Scientist: The target is bacterial 8-oxo-dGTP diphosphatase: MPPLIVTAAIIEEQGRFLVTRRPDDCRHAGLWEFPGGKLEDGEAPEQALIRELREELDLDIEVAGIVDVLHHRYDWGAILLLAYRARILGGRIRHLGVAEHRWVRPDEMLALPFLPADAPLVRKLAGT

The starting minibinder is: MTEKEYEKEKAILLKEIAELKKKNPEEPIIWPLKKVVKNAPYSTSKPEEFLKEYKKFIKDFKAQ

Computed backbone of the complex, before any changes:
Amino acid sequence: MPPLIVTAAIIEEQGRFLVTRRPDDCRHAGLWEFPGGKLEDGEAPEQALIRELREELDLDIEVAGIVDVLHHRYDWGAILLLAYRARILGGRIRHLGVAEHRWVRPDEMLALPFLPADAPLVRKLAGT
Amino acid sequence: MTEKEYEKEKAILLKEIAELKKKNPEEPIIWPLKKVVKNAPYSTSKPEEFLKEYKKFIKDFKAQ
């Protein structure tokens, strides 16, 4: 299986980070993650992230610098996770592709059940 | 940093990724890593942060 290139948006407002809960009808249902998704053919990672936030949350974003590059191996394959700092330019959060969203403090993130691939990001942002 | 400096550093990074592929021919992540780095233009956000994070990833990958 070819590995997946997956993007994640790190959006911070007033000391809180935007996190989303996976839909009930998908793999890892109910776990939390940073919003984002897989690259499509011909997409740069920043383009994919902008598209995914529109699709999942109906948000317009500006992508800033990369925060982390992570390798994670699941039983079904490997992913390269590219985490970008981003900011909301416009839109109101709608749950188009997620079950739920929250704005959480770093300490609250440590208490949420995150996807295994995102756990190192959670620890980095929480200062652990 | 200037565009010329970025392209020079990116070329060095791509050479390091090529060496990782030679030493780790069965590692599936290296091809996507190369693709992302090769296609990252200077004009995207924060080229210094881009280089920093990918250099760190390669350093950590070598250490495991």

Colleague: All structures and binding changes here are computed predictions, not measurements.

Scientist: In the binder, S45 rests on target A64, while E53 lies against target I66 and V67, near D68, and forms a salt bridge with K124. What does S45A+E53G do?

Colleague: It underperforms the starting sequence in silico, with no reliable placement on the target. Glycine may destabilize the third helix, though either mutation could be responsible.

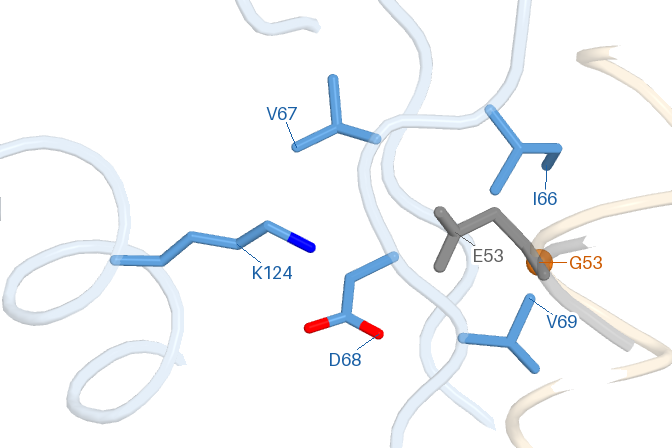
E53G beside target I66, D68 and K124, with the old side chain gray, the new residue orange and target residues blue. Dashes in these pictures mark polar contacts in a single prediction; the text counts only contacts that most of the models share.

Scientist: E27D+E53N changes that position again, along with a loop glutamate paired with target R73. How does it fare?

Colleague: This mutant underperforms in silico, and its binding mode is uncertain. Aspartate may be too short for the salt bridge, and asparagine generally suits helices poorly.

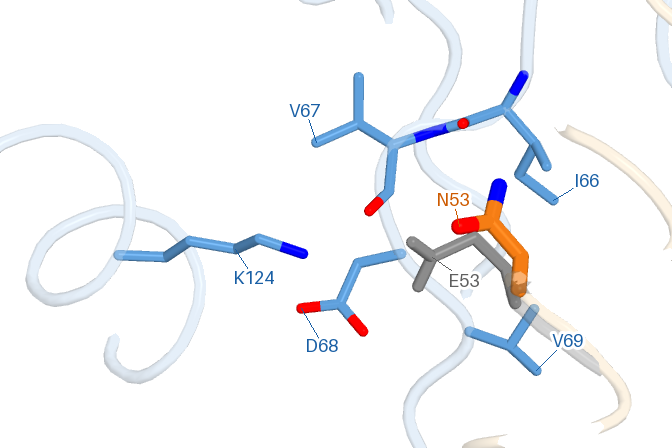
E53N overlaid on the parent's pose, near target I66, D68 and K124.

Scientist: What about V36W+F57Y? V36 contacts target I5 and L82, and F57 meets target V69, L70, H71 and L80.

Colleague: It underperforms heavily in silico, and no dependable complex emerges. Tryptophan's bulk or tyrosine's hydroxyl may fit this largely nonpolar surface badly.

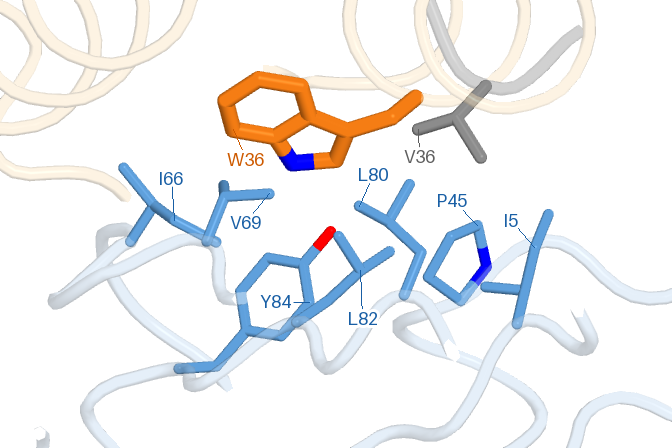
V36W among target I5, L80, L82 and Y84.

Scientist: P32S+E53A replaces the proline against target P3 and I5, and the glutamate paired with target K124. What happens?

Colleague: It ties with the parent sequence in silico and is not kept. S32 retains target I5 and A53 retains target I66, so the salt bridge seems dispensable.

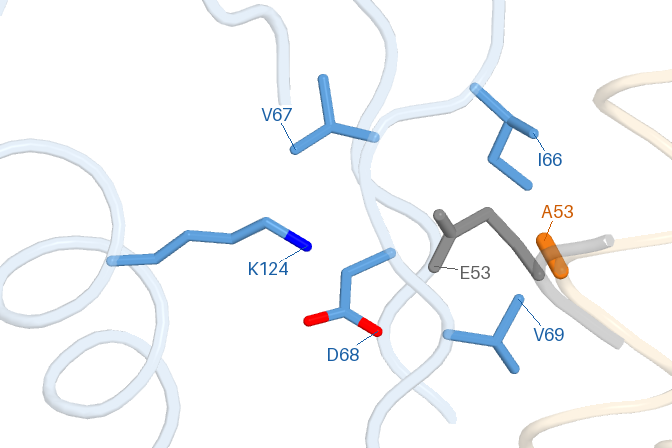
E53A beside target I66, V67 and K124.

Scientist: And E53A within N39A+T44S+E53A? N39 has no stable partner, and T44 grazes target E46.

Colleague: This one outperforms in silico and becomes the parent sequence. A39 and S44 behave like their predecessors, while A53 brushes target I66 and V69. Removing repulsion from target D68 may help, but no mutation is isolated.

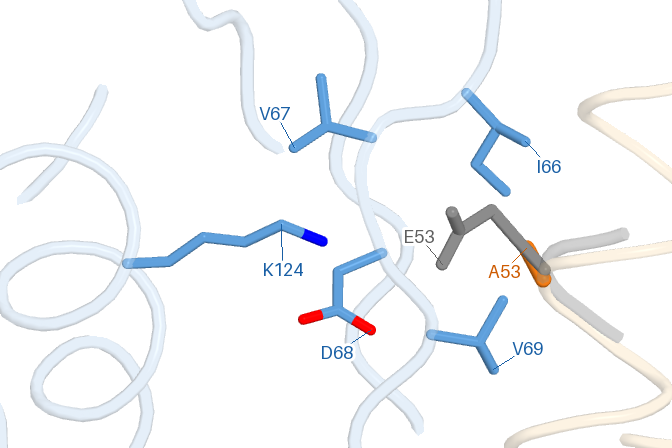
E53A with target I66, D68 and V69.

Scientist: From there, what does S44R+E49Y+F57L give? S44 skims target E46, E49 pairs with target R85, and F57 covers the patch around target V69.

Colleague: It underperforms by a wide margin in silico, without a trustworthy pose. Losing the salt bridge or the aromatic ring at 57 could explain that.

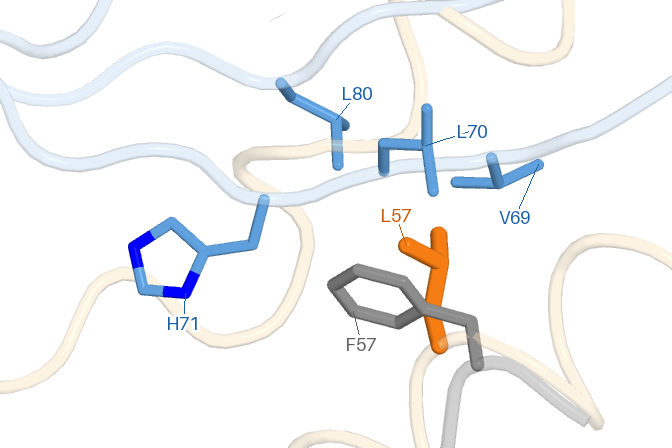
F57L overlaid on the parent's pose, with target V69, H71 and L80.

Scientist: How about E49D+A53M, which shortens the partner of target R85 and enlarges the alanine near target I66?

Colleague: In silico, it underperforms sharply. M53 reaches target I66, V67 and D68, but D49 loses the salt bridge and binder Y54 leaves target I66. The added packing apparently cannot compensate.

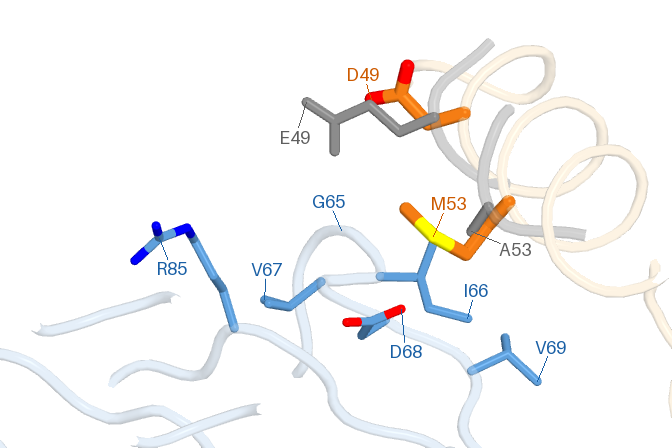
E49D+A53M near target I66, D68 and R85.

Scientist: P32E+L33I alters neighbors in the second helix: P32 sits on target P3 and I5, and L33 just reaches target L80. The result?

Colleague: The mutant greatly underperforms in silico and cannot be placed reliably. Isoleucine branches close to the backbone, which might disturb the helix or its packing.

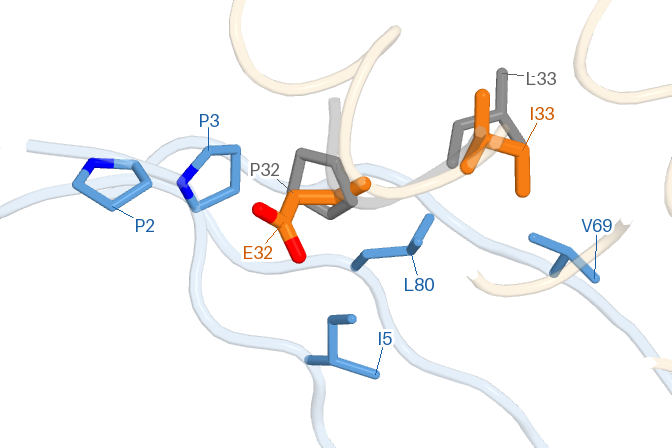
P32E+L33I beside target P3, I5 and L80.

Scientist: And P32E+Y54I, where the tyrosine lies against target I66 and V69?

Colleague: It outperforms in silico, and both mutations carry forward. E32 keeps target P3 and I5, while I54 only grazes V69. Binder I29 and L33 settle onto target P3 and L80, and binder S45 gains a backbone hydrogen bond to target E46. A smaller residue at 54 may let the binder seat better. Since E32 is tolerated here, L33I looks the likelier problem in the previous mutant.

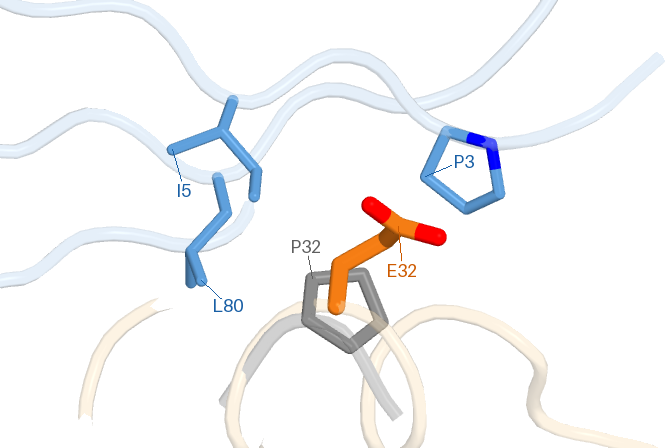
P32E with target P3, I5 and L80.

Scientist: What of P28W+V36M+A40W? P28 touches target P3, V36 meets target I5 and L82, and A40 has no lasting contact.

Colleague: It underperforms severely in silico, leaving the pose unresolved. Crowding is plausible, as both mutants that enlarge V36 fare badly, though neither changes it alone.

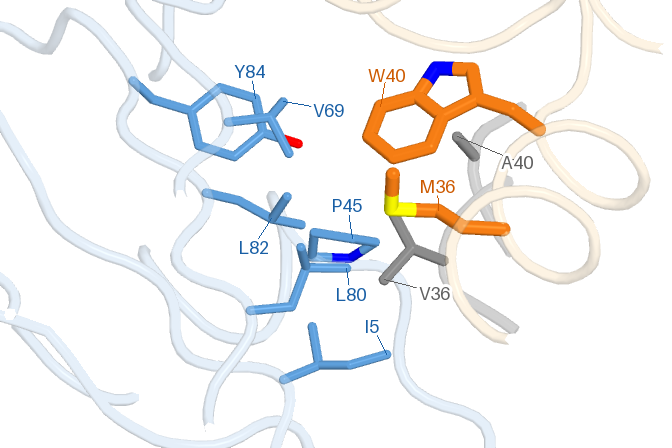
V36M+A40W near target I5, P45 and L82.

Scientist: Binder A39 now lightly touches target E43, A44 and P45. What does A39L do alone?

Colleague: It outperforms in silico, giving the new parent sequence. Leucine packs against target G42 and E43, probably filling space along this loop that alanine leaves empty.

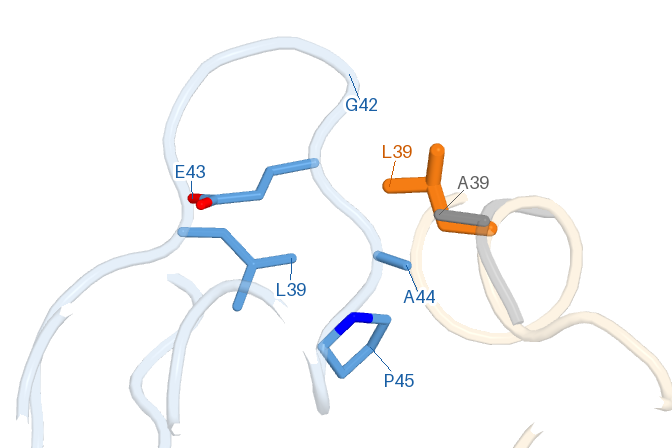
Binder A39L beside target G42, E43, A44 and P45.

Scientist: Consider P28D+A53L+F57K. P28 meets target P3, A53 skims target I66 and V69, and F57 covers target V69, H71 and L80.

Colleague: That combination strongly underperforms in silico. L53 adds packing and K57 pairs with target D68, but D28 has no stable contact, and binder I29 and L33 lose target P3 and L80. A salt bridge seems a poor trade for this nonpolar packing.

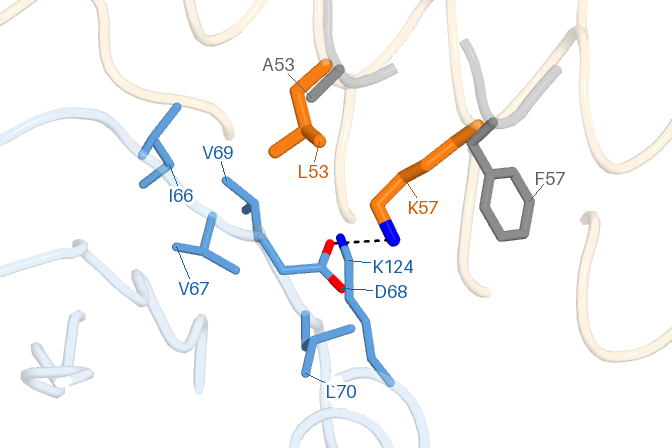
A53L+F57K near target I66, D68 and V69, with the parent overlaid on the new pose.

Scientist: What if L39K replaces the binder leucine lying on target G42 and E43?

Colleague: It underperforms markedly in silico. Lysine only brushes target G42, E43 and A44, forming no salt bridge, and binder S44 loses target E46. Despite its acidity, this loop appears to favor a nonpolar partner here.

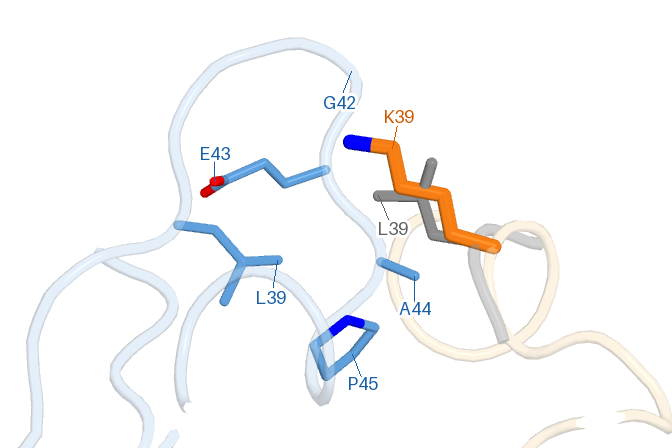
Binder L39K beside target G42, E43 and A44.

Scientist: And I29M+S45N? I29 contacts target P3, H71 and L80. S45 rests on target A64 and hydrogen-bonds to target E46 and the backbone of V63 and G65.

Colleague: In silico, the pair underperforms by far. M29 keeps the same partners, but N45 loses the hydrogen bonds and merely skims target E62 through G65. Serine's short reach probably makes that network possible.

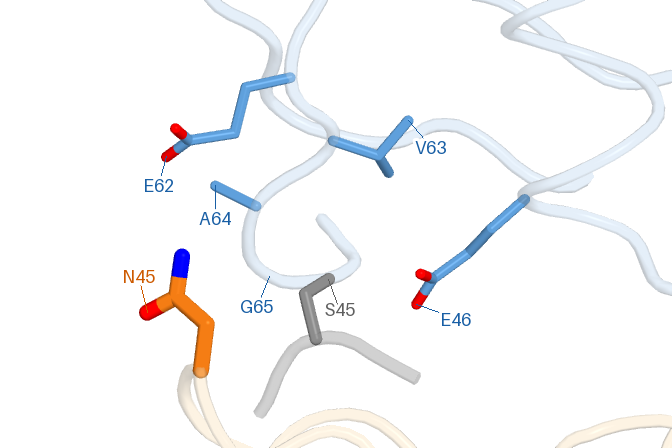
S45N among target E46, V63, A64 and G65.

Scientist: Binder E32 lies on target P3 and I5. How does E32M compare?

Colleague: It underperforms in silico. Methionine adds target L4, A78 and L80, yet binder I29 loses target P3. It may gain its contacts by displacing a neighbor.

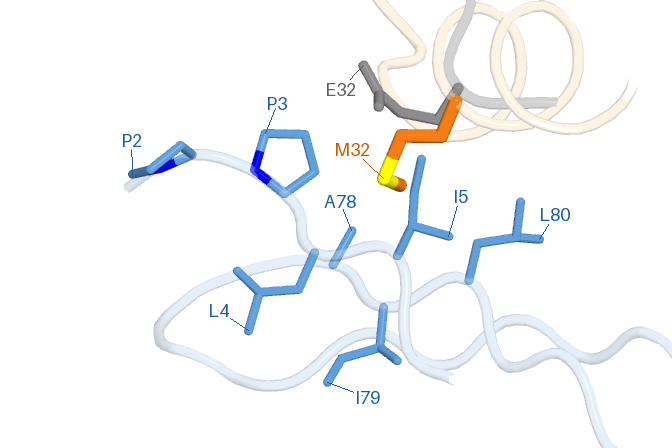
E32M with target P3, L4, I5, A78 and L80.

Scientist: E32F+A53F puts rings at that site and at the alanine bordering target I66 and V69. What follows?

Colleague: The mutant underperforms badly in silico, with no convincing bound arrangement. Either ring may be too bulky.

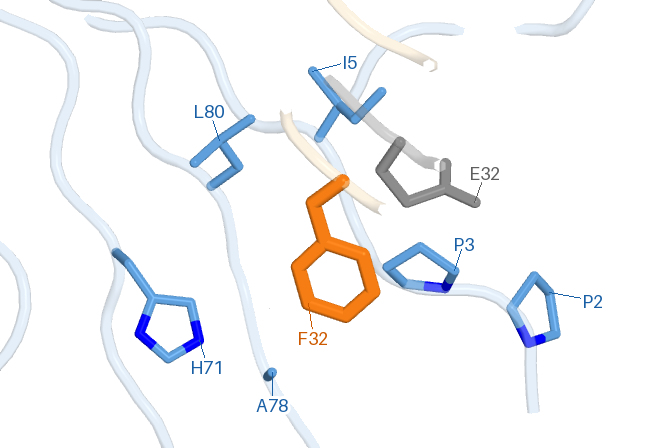
E32F near target P3, I5, H71 and L80.

Scientist: What about E32V+L39Y+S44K? Besides position 32, it changes the leucine on target G42 and E43 and the serine on target E46.

Colleague: It substantially underperforms in silico. V32 contacts target P3, I5 and L80, but Y39 and K44 have no steady partners, and binder S45 loses target E46 and A64. The damage probably centers on the binder's loop and the helix end before it.

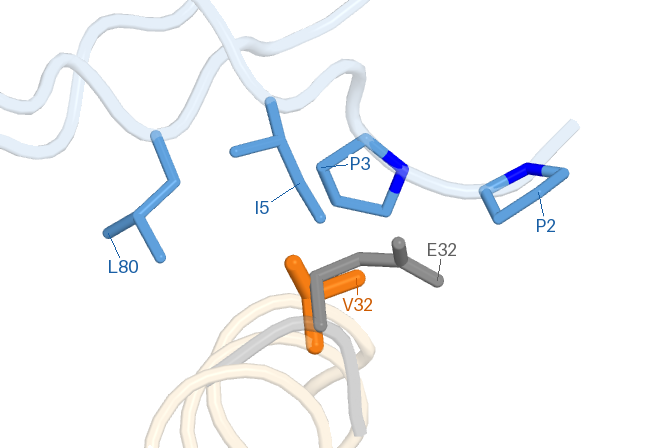
E32V beside target P3, I5 and L80.

Scientist: E32A+L33K+L39M changes the residues on target P3 and I5, on L80, and on G42 and E43, respectively. How does it do?

Colleague: It underperforms steeply in silico, and its placement is unreliable. Lysine's charge against nonpolar target L80 is one suspect, though the mutations cannot be separated.

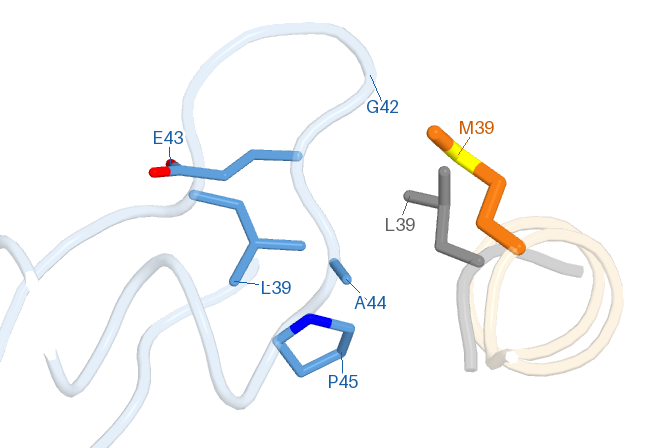
Binder L39M overlaid on the parent's pose, near target G42 and E43.

Scientist: And F57L alone, replacing the ring on target V69, H71 and L80?

Colleague: It underperforms heavily in silico. Leucine keeps target V69 and H71 but misses L80, and binder L39, S44 and S45 also lose contacts. Phenylalanine's reach may help position the whole binder.

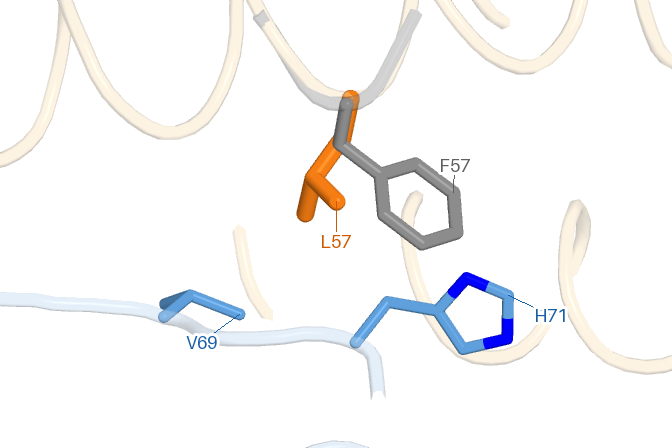
F57L with target V69 and H71, the parent overlaid on the new pose.

Scientist: Which sequence comes out best?

Colleague: The one carrying P32E+N39L+T44S+E53A+Y54I. It far outperforms the start in silico, with a confidently predicted interface: MTEKEYEKEKAILLKEIAELKKKNPEEPIIWELKKVVKLAPYSSSKPEEFLKAIKKFIKDFKAQ

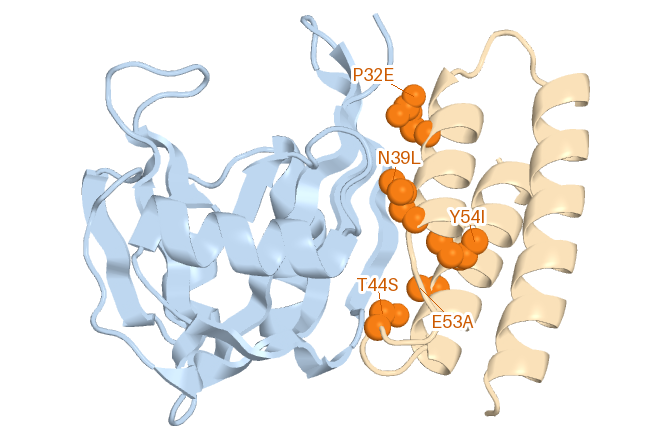
The final complex, with the target pale blue, the binder pale orange and side chains that differ from the start as orange spheres.

Scientist: So what does this target want from a binder?

Colleague: The predictions favor nonpolar packing across target P3, I5, V69, L80 and L82, supplied by binder P28, I29, L33, V36 and F57, whose ring leucine cannot replace. At binder position 39, leucine beats alanine and lysine, and at 32, glutamate beats methionine. The favored design also keeps a small hydrogen-bonding serine at 45, glutamates at 27 and 49 for target R73 and R85, and alanine at 53, near target D68. Evidence for those comes from combined mutations.

The predictions argue against charges at 33 or 57 and extra bulk at 36 or 53, again from combined mutations, and against adding contacts at the cost of existing packing or hydrogen bonds.